# Side-chain swaps in a minibinder against a Pseudanabaena monooxygenase

A proline sits within a helical stretch on the surface of antibiotic biosynthesis monooxygenase from Pseudanabaena sp. PCC 7367. Its side chain loops back onto the backbone, forming a compact nonpolar ring. This protein is our target, and the binder is a helical miniprotein of 75 residues.

Target sequence: MMTDLRYYAFATISVKPEFFADAKQAILAILPQTLAEEGCEMFTLHTDYDGVDYDEAEPILYLYEIFADEAAFNFHHAQAYTKQVFEKYKTWLAGEVIIKRLKRLPPEI

Starting binder sequence: QSAEEKLLMFYVTLSPKAQERVERVFQKYGLADLDEEALEKARERVKGLSPEEKAELREKLGEFFAEALKKKLSQ

A model of the two together, with the target as the first chain:
Amino acid sequence: MMTDLRYYAFATISVKPEFFADAKQAILAILPQTLAEEGCEMFTLHTDYDGVDYDEAEPILYLYEIFADEAAFNFHHAQAYTKQVFEKYKTWLAGEVIIKRLKRLPPEI
Amino acid sequence: QSAEEKLLMFYVTLSPKAQERVERVFQKYGLADLDEEALEKARERVKGLSPEEKAELREKLGEFFAEALKKKLSQ
């Protein structure tokens, strides 16, 4: 049976400008623990190509994540270190975190 | 324990796939060299730890790793 069980997630994180650096650092702080998770296959943080102008409204962080399966995705989100990021984010975000589960289209490279 | 030794102790507790991810970070930011003698020393220091003890160690050394990376990124 050839079923792709991977959980591909793309998160869009709209941050209040004054907290952009804090929001970025909160993810960096859990990066070693996240990379150590057996089921974490990719966890990469991005922002807009043109960079962030701190004088403009609503800079955005993007996370592209790949977990071995849905259980691995749930495991990551159940960890105390992950939950602590979401608690901090209640104060720092300009809106809700938007997380899309993606489907990988063939061919796999 | 040196900074590099702590990072290698973190590294040796990981699955092979996790090691590949962490190794790229070590190399990109110059955090640790994967010298074979140093790796064997790190493996000996974590040898005999229970799964619970390894998880506690990973948590503590993961925090150290995050701080080391933060310092590199602020340079």

All structures and effects on binding here are computed estimates, presumably reasonable but never measured.

In the starting design, binder F10, F65 and A66 lie against the proline, target P32. Binder F10, L14 and A18 gather around target A36. Binder R21 hydrogen-bonds to the backbone of target L35, E37 and C40, while binder K70 and L73 meet target Q25 and L28, respectively. Each mutant is made from, and compared with, the working design, meaning the best sequence so far.

## E63->K

The E63->K mutant gives a gain in predicted affinity. Position 63 lies on binder helix 4, and neither glutamate nor lysine keeps a steady contact with the target. Reversing the charge might suit a target that is acidic overall, but the contacts offer no explanation. K63 enters the working design.

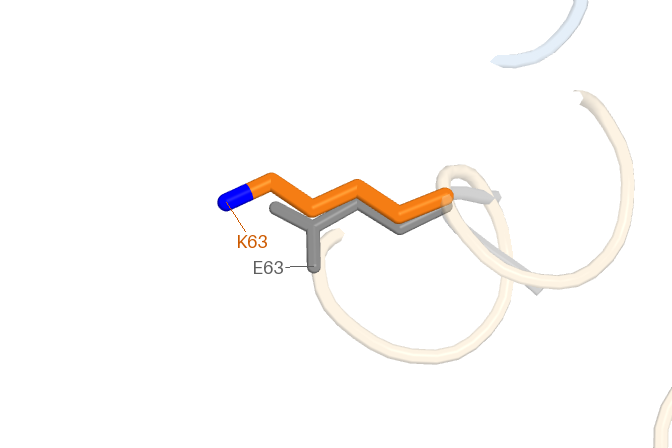
The E63->K swap, with the old side chain gray and the new one orange; target residues, blue in close-ups, are too distant to appear. Dashes in these pictures mark polar contacts in a single prediction; a bond that most other predictions lack is treated as absent in the text.

## F65->V

Modeled next is F65->V, which appears to impair binding. The phenylalanine on binder helix 4 rests against target P32, whereas the valine mutant cannot be placed reliably on the target. Valine branches close to the backbone and is a poor helix former, which may contribute. The working design keeps F65.

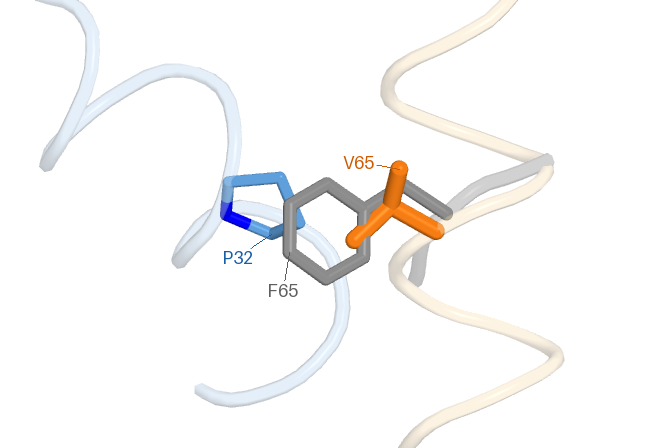
Binder F65->V beside target P32.

## E59->N

E59->N yields a binder predicted to grip the target far less firmly than the working design. The glutamate, on binder helix 4, only grazes target Q33, yet with asparagine no dependable binding arrangement emerges. So faint a contact does not explain so large a loss, though asparagine may destabilize the helix. E59 stays.

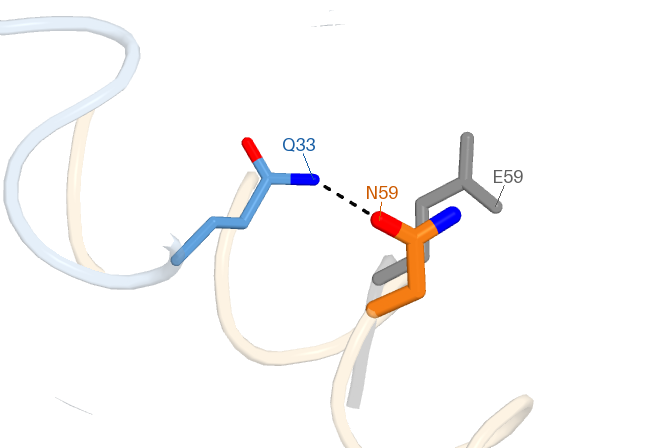
Binder E59->N beside target Q33.

## F10->Y

With F10->Y introduced, computed affinity falls sharply. The phenylalanine on binder helix 1 contacts target P32, and with tyrosine the binder's placement becomes uncertain. The only difference is a hydroxyl group, which may lack room or a hydrogen-bond partner on this nonpolar patch. The swap is dropped.

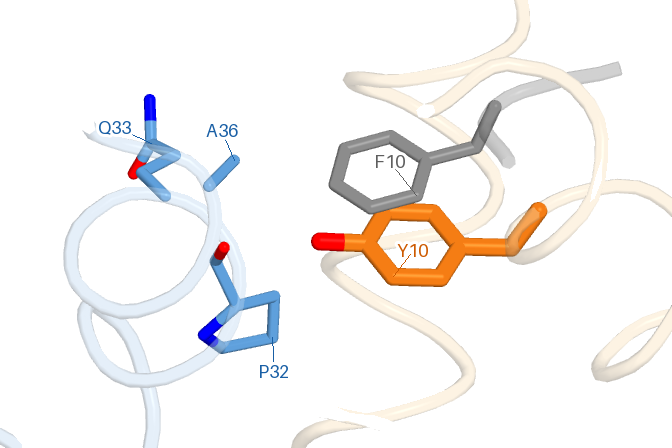
Binder F10->Y with target P32, Q33 and A36.

## F65->L

Swapping in F65->L is expected to leave a much weaker binder. Where phenylalanine lies against target P32, leucine gives no well-defined complex. Leucine is both nonpolar and comfortable in a helix, so those properties alone seem insufficient here. The working design is unchanged.

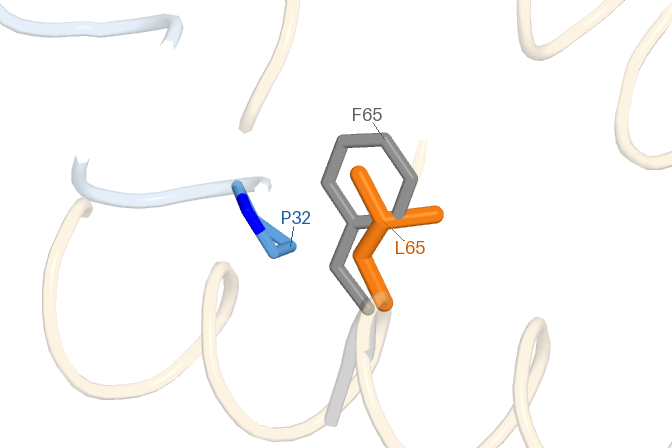
Binder F65->L with target P32.

## F65->N

The F65->N mutant shows a large loss of predicted affinity. A polar amide replaces the ring that touches target P32, and the binder no longer settles convincingly on the target. Proline's ring offers an amide no hydrogen bond, so burying one against it is probably costly. F65 is retained.

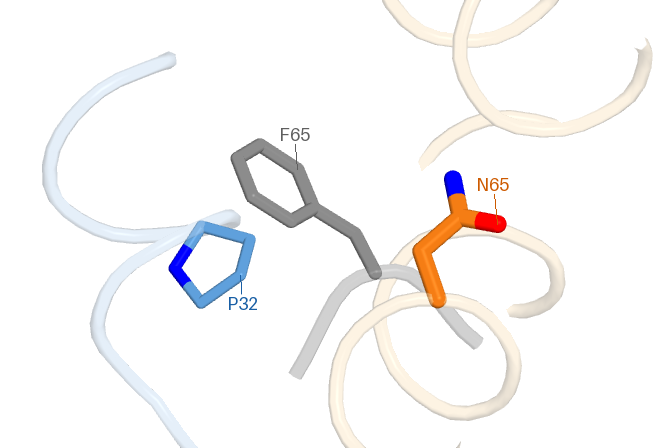
Binder F65->N near target P32, with the mutant laid onto the earlier design's pose.

## F65->A

The swap modeled here is F65->A, and it appears to enhance binding greatly. Alanine still touches target P32, and the surrounding interface rearranges. On binder helix 2, V22 now meets target L35 and A36, and V25 reaches target L31. Meanwhile binder R21 leaves target E41, and binder A66 leaves target A29 and P32.

A plausible reading is that a lone methyl group lets helix 2 settle closer to the target. Valine, leucine and asparagine may sacrifice the aromatic contact without freeing enough room for this new fit. Several poor swaps at a position therefore need not mean that the original residue is the best choice. A65 is carried forward.

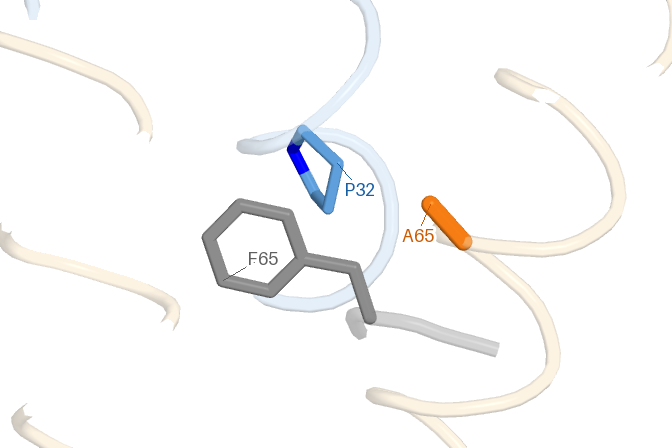
Binder F65->A next to target P32.

## A66->W

A66->W produces a binder that, in the model, holds the target far less firmly. Alanine on binder helix 4 now contacts target Q33, whereas tryptophan hydrogen-bonds to target Q25 and lies against L28 and A29. Helix 2 gains some contacts, including binder F26 with target L31, but binder V22, V25 and L69 lose target A36, L31 and A29, respectively. The bulky ring seems to make its own contacts at the expense of the wider fit. The swap is set aside.

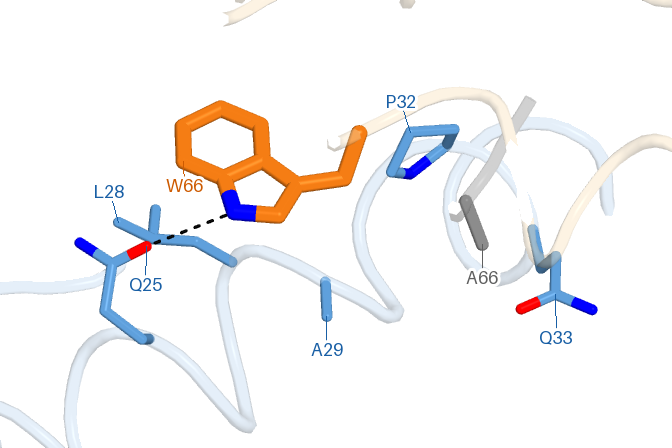
Binder A66->W with target Q25, L28, A29, P32 and Q33.

## L73->I

With L73->I in place, predicted affinity falls. Both side chains, near the end of binder helix 4, touch target Q25 and L28, so the contacts do not account for the difference. Isoleucine's branch near the backbone may suit the helix or the local surface less well. L73 stays.

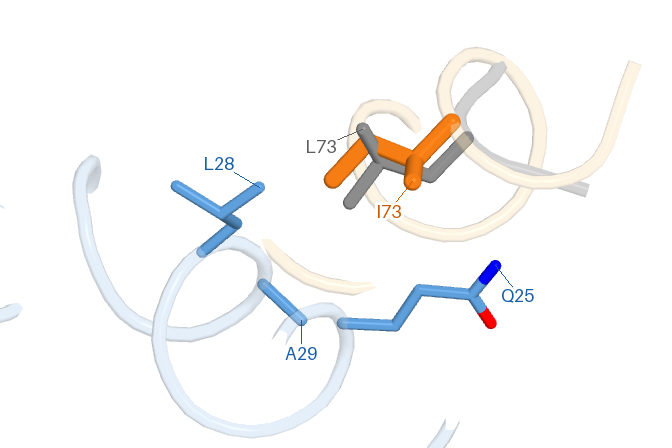
Binder L73->I with target Q25, L28 and A29.

## F10->W

Swapping in F10->W leaves a far weaker binder by prediction. Tryptophan keeps phenylalanine's contacts with target P32 and A36, but binder V25 separates from target L31. The larger ring may prop the interface apart, which would agree with a site too snug for tyrosine. The working design keeps F10.

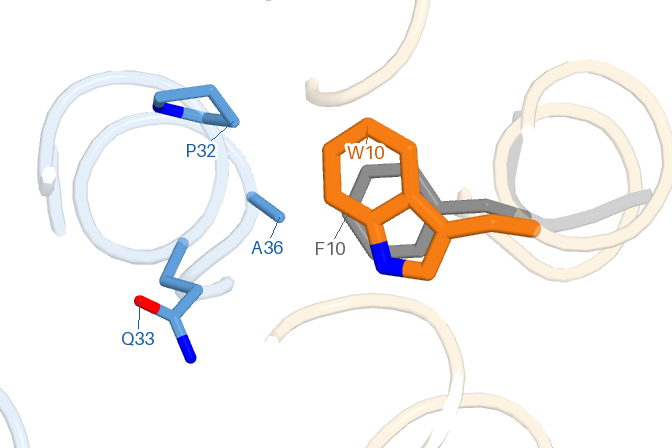
Binder F10->W with target P32, Q33 and A36.

## A66->Q

The A66->Q mutant brings a gain in computed affinity. Glutamine preserves alanine's contact with target Q33 and extends to A29 and I30. Unlike tryptophan, it is slender and flexible, so it can probably follow the target surface without displacing its neighbors. Q66 joins the working design.

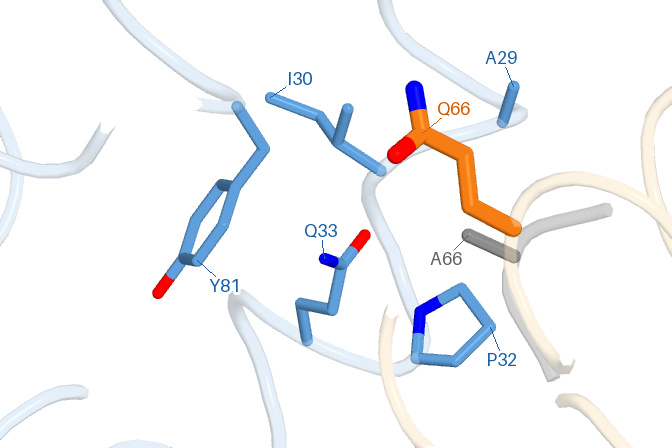
Binder A66->Q with target A29, I30, P32, Q33 and Y81.

## F10->A

Modeled in this case is F10->A, which appears to impair binding severely. The ring that spans target P32 and A36 is removed, and the mutant has no trustworthy bound position. Together with the tyrosine and tryptophan results, this suggests that binder position 10 needs a close match in size and polarity. F10 is kept.

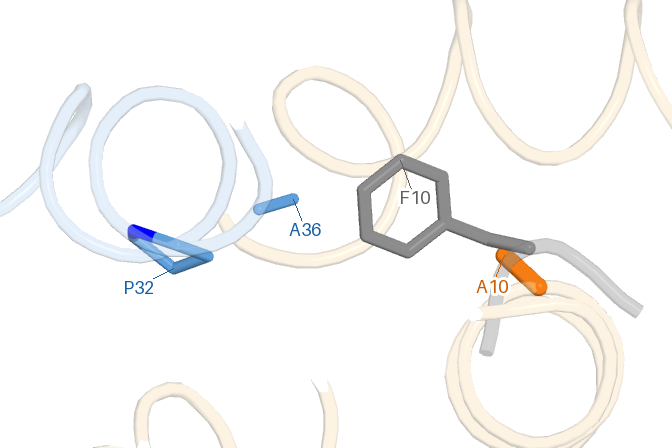
Binder F10->A with target P32 and A36.

## L69->Y

L69->Y yields a binder expected to grip much less firmly. Leucine on binder helix 4 sits against target A29 and P32, while the tyrosine mutant cannot be positioned with confidence. A rigid ring with a polar tip may be too much for this nonpolar space. The swap is not adopted.

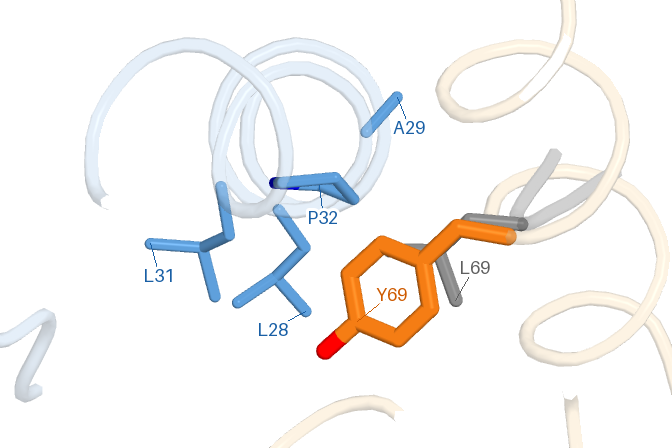
Binder L69->Y with target L28, A29, L31 and P32.

## K28->A, A32->V and L69->M

With K28->A, A32->V and L69->M introduced together, predicted affinity rises. Binder positions 28, on helix 2, and 32, in a loop, make no lasting target contact before or after. Methionine at 69 keeps leucine's contacts with target A29 and P32 and adds L28, while binder V25 gains target P32.

A flexible nonpolar chain plausibly adapts well to this surface. However, the other swaps could affect the binder's own fold, so the credit belongs to the set. All three pass into the working design.

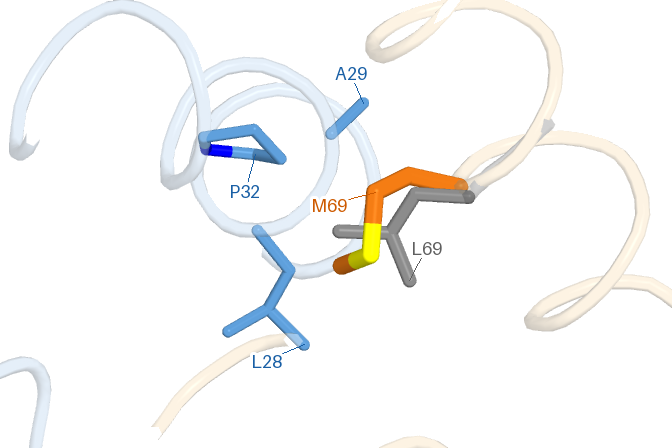
Binder L69->M with target L28, A29 and P32.

## L14->W, V22->K and L73->H

Swapping in L14->W, V22->K and L73->H is predicted to leave a far weaker binder. Beforehand, binder loop residue L14 touches target A36, binder V22 meets target L35 and A36, and binder L73 lies along target Q25, L28 and A29. Afterward, no reliable complex is found. Added bulk at 14, a buried charge at 22 or greater polarity at 73 could each be responsible, and their effects cannot be separated. None is kept.

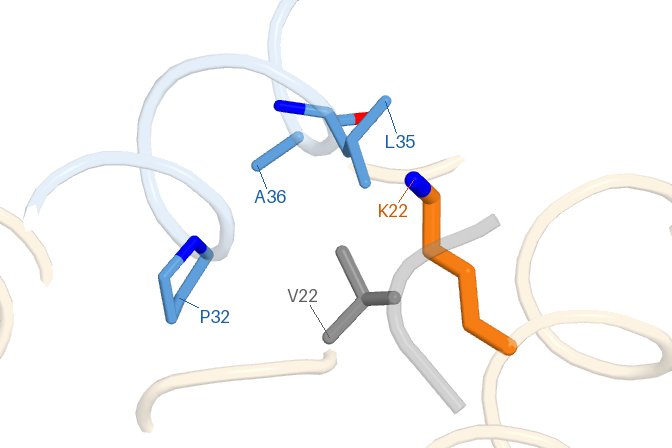
Binder V22->K near target P32, L35 and A36, with the mutant laid onto the earlier design's pose.

## G62->D

The G62->D mutant suffers a large loss of modeled affinity. Glycine on binder helix 4 forms a backbone hydrogen bond with target Q33. Aspartate lacks that bond and touches target A29 instead, while binder R21 loses target E41 and binder A65 loses target P32. Glycine probably permits a close approach that a charged side chain obstructs. G62 stays.

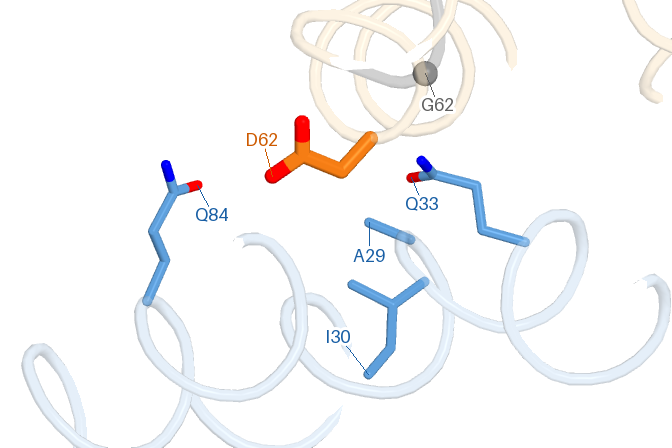
Binder G62->D with target A29, I30, Q33 and Q84, with the old binder laid onto the new pose.

## Y29->F, Q66->E and L73->Y

Modeled together, Y29->F, Q66->E and L73->Y appear to impair binding. On binder helix 2, Y29 brushes target L28 and L31, and phenylalanine brushes only L28. Glutamate at 66 keeps the contacts with target A29 and I30 and adds a hydrogen bond to Q84. Tyrosine at 73 retains target Q25 and L28, gives up A29, and both touches and hydrogen-bonds to K24.

Elsewhere, binder K70 gains a backbone hydrogen bond with target Q25, and binder G62 loses its bond with target Q33. Surface hydrogen bonds compete with water, so the new ones may not repay what is lost, though no single swap can be blamed. The working design is unchanged.

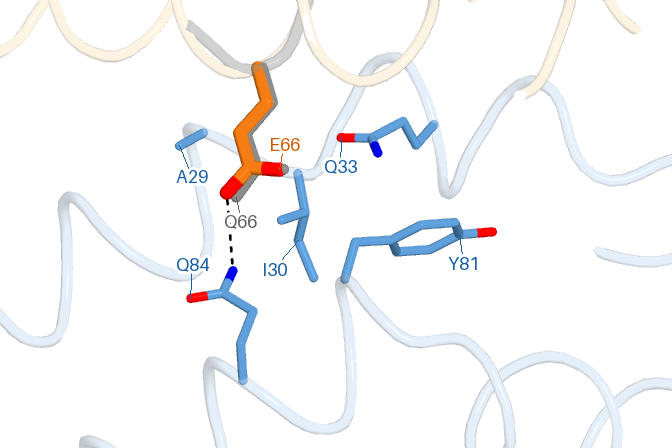
Binder Q66->E with target A29, I30, Q33, Y81 and Q84.

## Q66->T

Q66->T yields a binder predicted to grip about as firmly as the working design. Threonine keeps the contact with target A29, gives up I30 and hydrogen-bonds to Q33, which in turn loses its bond with the backbone of binder G62. These changes may roughly cancel. Q66 is retained.

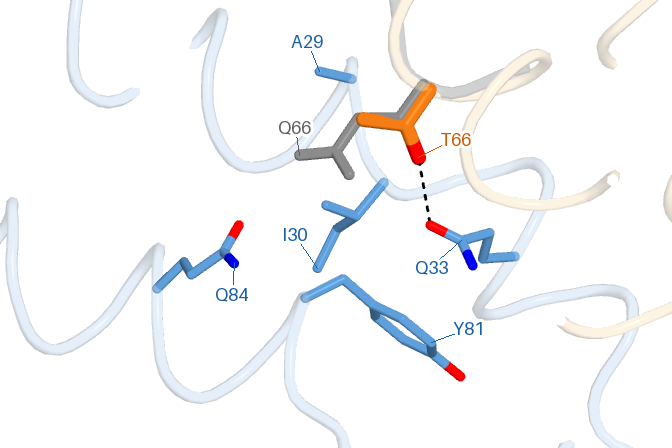
Binder Q66->T with target A29, I30, Q33, Y81 and Q84.

## K28->A, A32->V, E63->K, F65->A, A66->Q and L69->M combined

The best design overall carries these six swaps. It is predicted to bind far better than the starting design, and its interface is modeled with confidence.

Final binder sequence: QSAEEKLLMFYVTLSPKAQERVERVFQAYGLVDLDEEALEKARERVKGLSPEEKAELREKLGKFAQEAMKKKLSQ

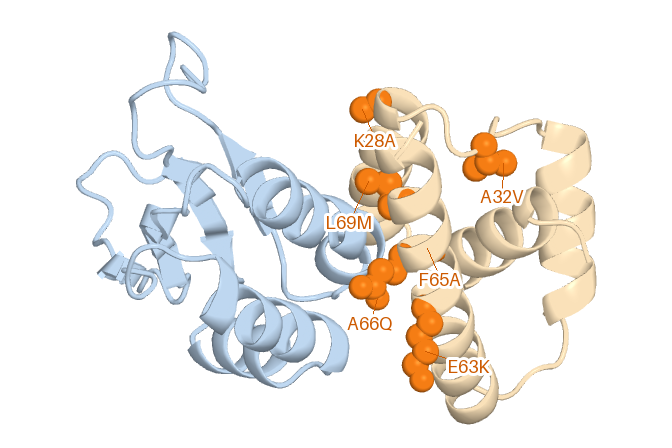
The final complex, with the target pale blue, the binder pale orange and the side chains that differ from the start as orange spheres.

For this target, the predictions favor a closely fitted nonpolar surface around P32 and A36. On the binder, that means phenylalanine at 10, alanine at 65 and a flexible nonpolar chain at 69, where methionine is supported only as part of a combined swap. Binder L14, A18, V22 and V25 extend the cover over target L31, L35 and A36, and leucine is preferred to isoleucine at 73, beside target L28.

Polar contacts border this patch. Binder R21 bonds to the backbone of target L35, E37 and C40, and binder S15 to target E38, although neither is tested by a swap. Near target Q33, the predictions favor glycine at binder position 62 and a modest neutral side chain, glutamine or threonine, at 66. They also favor binder K63 and E59, for reasons the contacts leave open.

The predictions argue against enlarging or removing the ring at 10, against valine, leucine or asparagine at 65, against bulky aromatics at 66 and 69, and against aspartate at 62. Above all, they favor side chains that add contact while preserving the close fit around the target's proline.